Designing a Minibinder for Cingulin

A histidine sits among the leucines and phenylalanines of a largely helical site, fringed with acidic side chains, on our target: cingulin from Streptococcus pluranimalium, or possibly one domain of it.

Target sequence: MDRFDEIQKTLNDLYLEQEQLEDAYWREQKDIDTKENDVNGFYHHLKNQLELQFEEVRSDFQVDEDAVNDGDTFLTLNNHFEIIFDLNHRKFRSSLDQIETLREECEKKYRQKSRDLDEAINHTICKRRQLDSE

Starting minibinder, 92 residues: EEDEILEEFIKFYVKILMLLLEVRIDLLIRLVKKFKKSGDKSKKKYRKLLRKIYRRAKRQIDEISEEYEDEEVFEELEEIEEELEEIKEEIE

That histidine is the target's His80. The binder's first helix runs past it along the nonpolar surface, while the second faces the target's acidic Glu56, Asp60 and Asp66. All structures here are predicted, and every binding outcome is calculated from them rather than measured. Each mutant is compared with its parent, the best design so far.

Q: What happens when we change the binder's Tyr13 to Thr, in the first helix?

A: Predicted affinity is about the same, and the parent stays. Tyrosine hydrogen-bonds to target His45 and lies against both it and Leu46. Threonine keeps only Leu46, so that hydrogen bond appears dispensable.

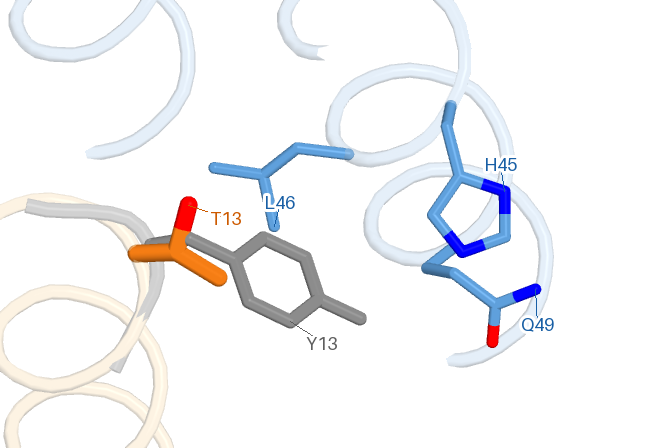
Tyr13 to Thr, with the old side chain gray, the new one orange, and target His45, Leu46 and Gln49 blue. Each close-up shows one of several predicted models, with close polar atoms joined by dashes; the text goes by what most predictions agree on, which may be fewer bonds.

Q: What about its neighbor, Phe12 to Tyr?

A: This mutation is predicted to destabilize the complex. Phenylalanine touches target Leu46, Leu87, Asn88 and Lys91. Tyrosine adds a hydrogen bond to the Leu87 backbone but leaves Leu46 and Asn88, apparently a poor exchange.

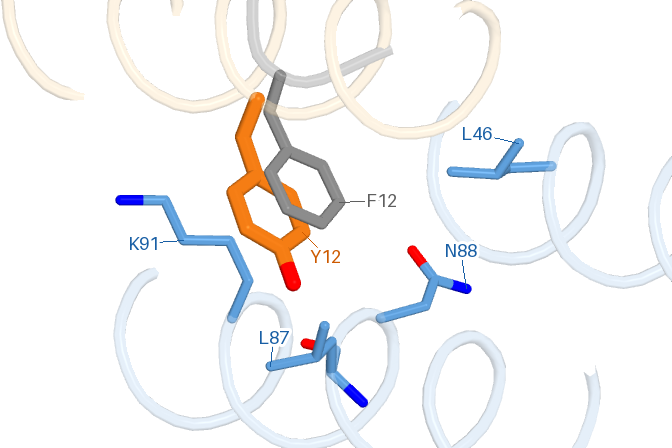
Phe12 to Tyr, beside target Leu46, Leu87, Asn88 and Lys91.

Q: And Phe12 to Met, which is nonpolar and flexible?

A: Predicted affinity is again lower. Methionine holds target Leu87 and Lys91 but loses the same partners as tyrosine, suggesting that the plain ring's shape matters. Phe12 stays.

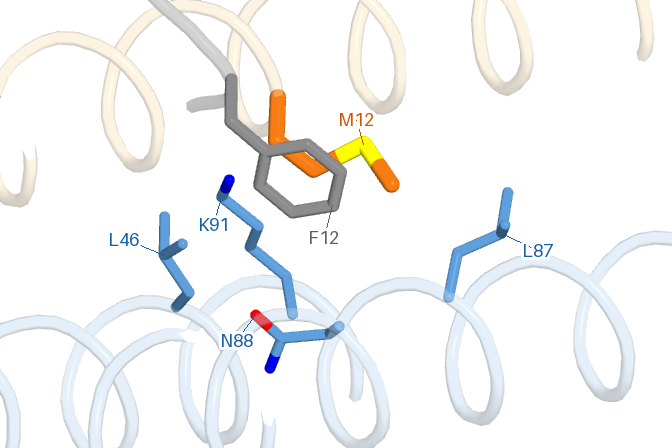
Phe12 to Met, beside target Leu46, Leu87, Asn88 and Lys91.

Q: How does the first helix take Ile16 to Leu together with Leu27 to Ala?

A: The calculation sees little difference, and neither is kept. Leu16 retains target Leu46, Ile84 and Leu87 and adds Asn88, while Ala27 retains target Leu77 but loses Phe61. The effects may cancel, or both may be small.

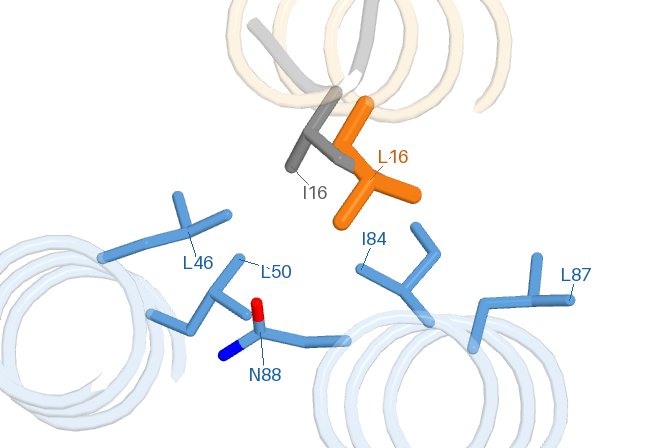
Ile16 to Leu, among target Leu46, Ile84, Leu87 and Asn88.

Q: What if we pair Ile16 to Ala with Leu20 to His, one turn along?

A: Predicted affinity is far lower. Alanine gives up target Leu46 and Leu87 and only grazes Ile84. Histidine keeps target Phe81 but trades Leu50 and Ile84 for Gln53, to which it hydrogen-bonds. Lost nonpolar packing is the likely cause, though we cannot blame either mutation alone.

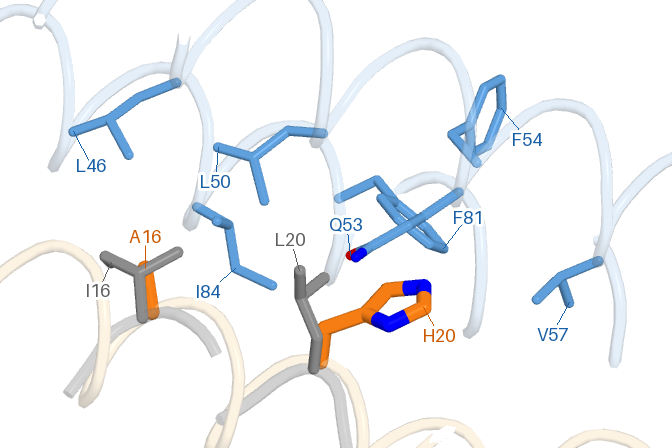
Ile16 to Ala and Leu20 to His, with target Leu46, Leu50, Gln53, Phe81 and Ile84.

Q: What does Val23 to Ala do, farther along this helix?

A: It is disfavored by the calculation. Both side chains rest on target His80. Alanine may cover less of the ring, but the contacts offer no clear explanation.

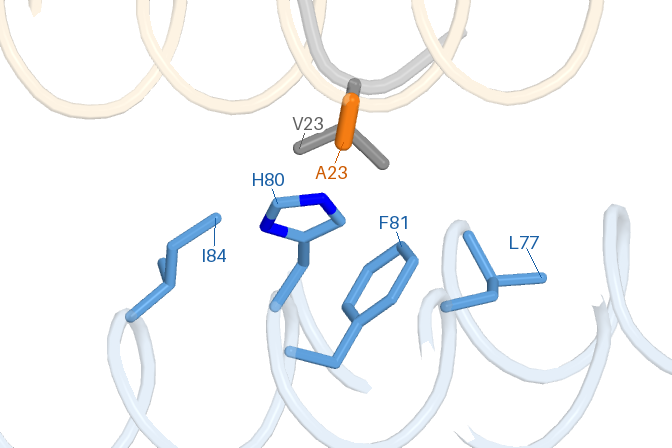
Val23 to Ala, near target Leu77, His80, Phe81 and Ile84.

Q: And Val23 to Ala combined with Leu27 to Ile?

A: The pair is predicted to stabilize the complex, and this mutant becomes the parent. Ala23 still meets target His80, now joined there by binder Asp26. Where Leu27 touches target Phe61 and Leu77, isoleucine touches Thr73, Thr76 and Leu77. Since Ala23 alone is disfavored, Ile27 seems responsible, at least in this pairing. Branching nearer the backbone may fit it better against that target helix.

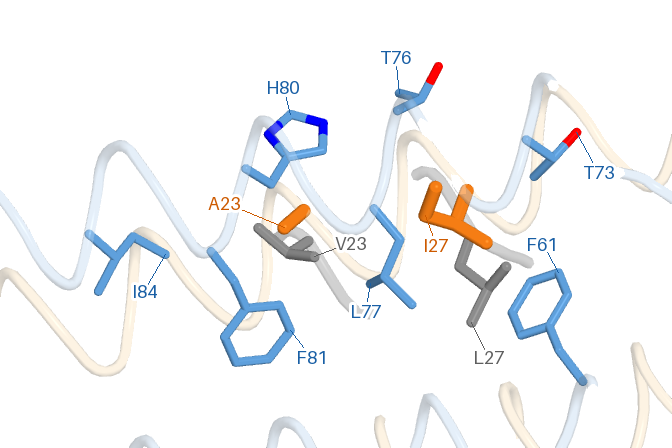
Val23 to Ala and Leu27 to Ile, with target Phe61, Thr73, Thr76, Leu77 and His80.

Q: How does this parent respond to Leu31 to Ser, late in the first helix?

A: Predicted affinity falls, so Leu31 stays. Leucine leans on target Thr73, whereas serine scarcely reaches Thr73 or Phe61, and binder Lys34 loses its salt bridge to target Asp72. A small polar side chain probably leaves this space underfilled.

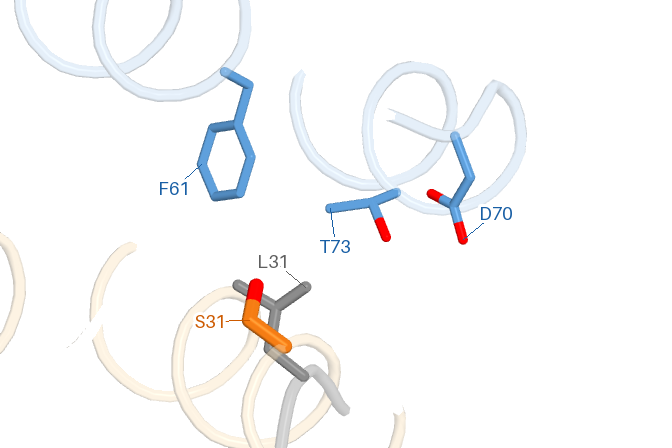
Leu31 to Ser, near target Phe61, Asp70 and Thr73.

Q: On the second helix, what comes of Tyr46 to Phe with Arg56 to His?

A: The calculation disfavors the pair. Phenylalanine keeps target Val68 but lacks the hydroxyl that bonds to Asp70. Histidine still touches target Glu56, without arginine's salt bridges to Glu56 and Asp60. Either loss along this acidic edge could be responsible.

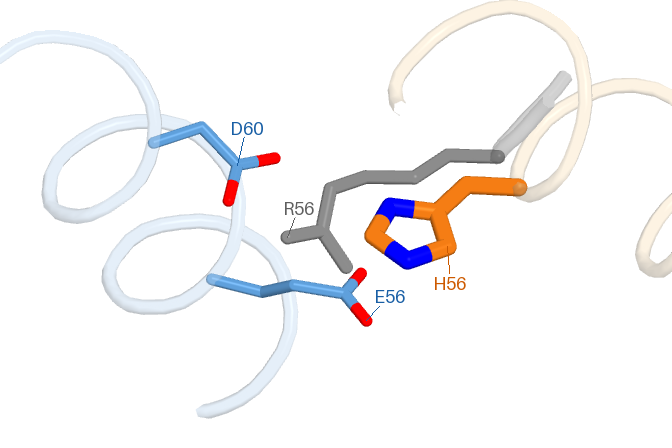
Arg56 to His, opposite target Glu56 and Asp60.

Q: What about Ile64 to Val, also in the second helix?

A: Predicted affinity hardly moves, and the parent stands. Neither side chain makes lasting contact with the target, which probably explains why one methyl group matters so little.

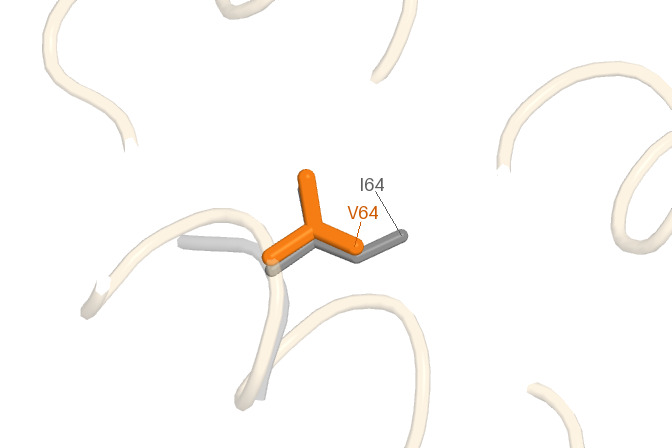
Ile64 to Val, with no target residue near enough to draw.

Q: Back in the first helix, what follows from Phe9 to Gln?

A: Predicted affinity is higher, and Gln9 joins Ala23 and Ile27 in the new parent. Phenylalanine touches target Val39 and Phe42, glutamine only Phe42, while far away binder Leu31 gains target Phe61. The local contacts do not explain the gain, though a polar amide may suit a partly exposed position.

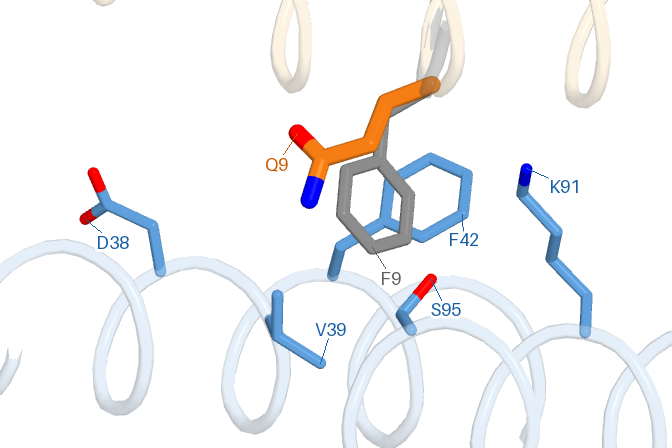
Phe9 to Gln, with target Asp38, Val39, Phe42 and Lys91.

Q: How does Leu20 to Val fare, in the middle of that helix?

A: The calculation rates it level with the parent, which stays. Valine keeps target Phe81 and loses Leu50 and Ile84, but binder Ile16 picks up Leu50, perhaps covering for its shorter neighbor.

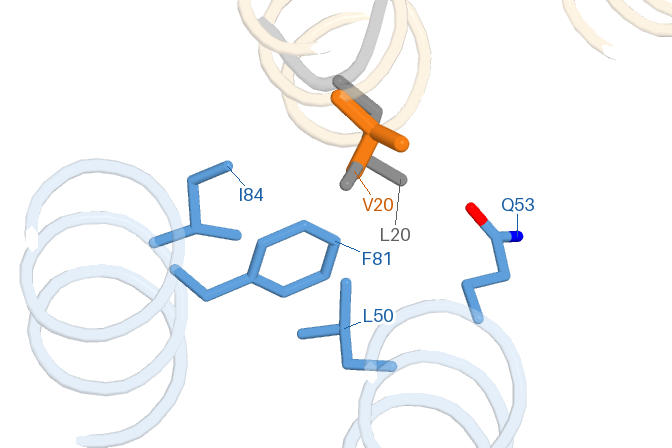
Leu20 to Val, among target Leu50, Gln53, Phe81 and Ile84.

Q: And Glu8 to Asp, early in the same helix?

A: Predicted affinity is essentially unchanged, so Glu8 remains. Both acids form a salt bridge with target Lys91, so either length appears sufficient.

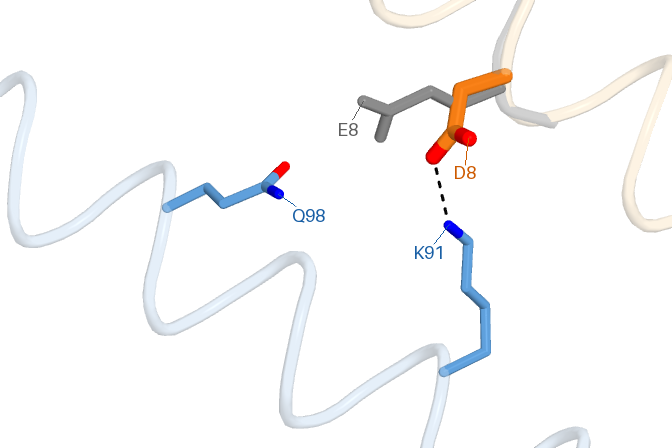
Glu8 to Asp, near target Lys91 and Gln98.

Q: What if Glu1 to Phe, at the binder's tip, accompanies Arg24 to Leu in the first helix?

A: The complex is predicted to be about as stable, and neither mutation is adopted. Glu1 has no settled partner, whereas phenylalanine reaches target Lys35 and Leu102. Leucine forfeits arginine's hydrogen bond to target Gln53 and merely brushes Val57. A gain may be offsetting a loss.

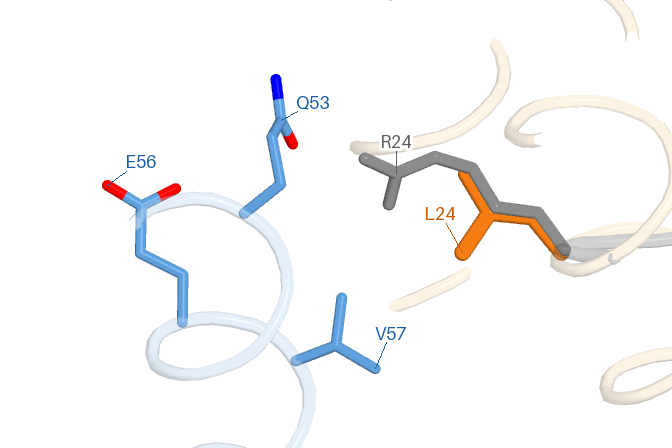
Arg24 to Leu, beside target Gln53, Glu56 and Val57.

Q: What does Lys52 to Gln do in the second helix?

A: It is neutral in the calculation, and Lys52 stays. Both side chains lie against target Asp60. Lysine makes no salt bridge there in this parent, which may be why its charge is expendable.

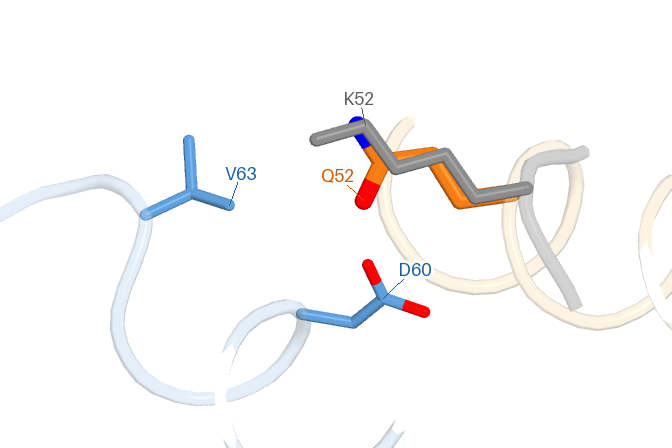
Lys52 to Gln, near target Asp60 and Val63.

Q: What about a mutation in each helix, Asp26 to Tyr and Arg56 to Gln?

A: Together they are predicted to destabilize the complex. Aspartate hydrogen-bonds to target His80; tyrosine instead covers Thr73, Thr76 and Leu77, and binder Ile27 loses both threonines. Glutamine replaces the salt bridges to target Glu56 and Asp60 with a hydrogen bond to Glu56. Crowding, lost charge pairing or both could be at work.

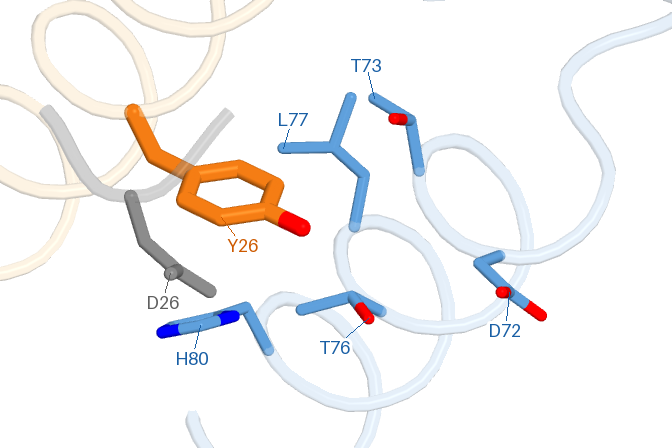
Asp26 to Tyr, with target Thr73, Thr76, Leu77 and His80.

The best design overall carries Phe9 to Gln, Val23 to Ala and Leu27 to Ile. Its predicted affinity is higher than the starting design's, and its interface is modelled with confidence.

Final sequence: EEDEILEEQIKFYVKILMLLLEARIDILIRLVKKFKKSGDKSKKKYRKLLRKIYRRAKRQIDEISEEYEDEEVFEELEEIEEELEEIKEEIE

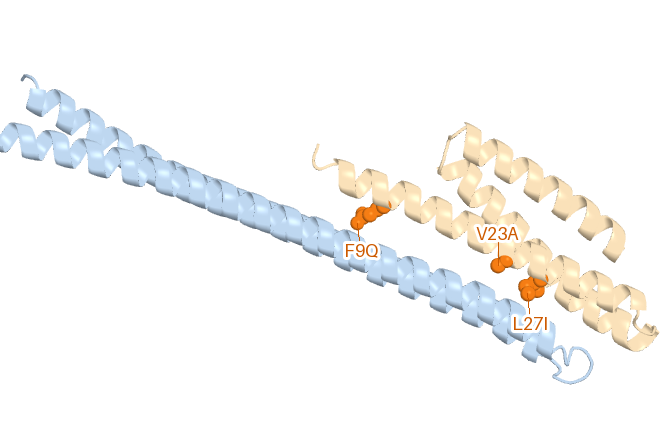
The final complex, with the target pale blue, the binder pale orange and the mutated side chains as orange spheres.

For this target, the predictions favor a nonpolar stripe along the binder's first helix: phenylalanine at 12 against target Leu46 and Leu87, aliphatic side chains at 16 and 20 around target Ile84 and Phe81, and leucine at 31 near target Thr73. They prefer isoleucine at 27, paired with alanine at 23, and glutamine over phenylalanine at 9. The favored design also keeps Asp26 on target His80 and Arg56 between target Glu56 and Asp60, although the evidence for those two comes only from double mutants.

Binder positions 8, 13, 52 and 64 tolerate the substitutions tried. The calculations argue against tyrosine or methionine at 12, alanine at 23 on its own, serine at 31 and, most strongly, alanine at 16 combined with histidine at 20. Along the nonpolar stripe, they favor preserving close packing over trading it for a new hydrogen bond.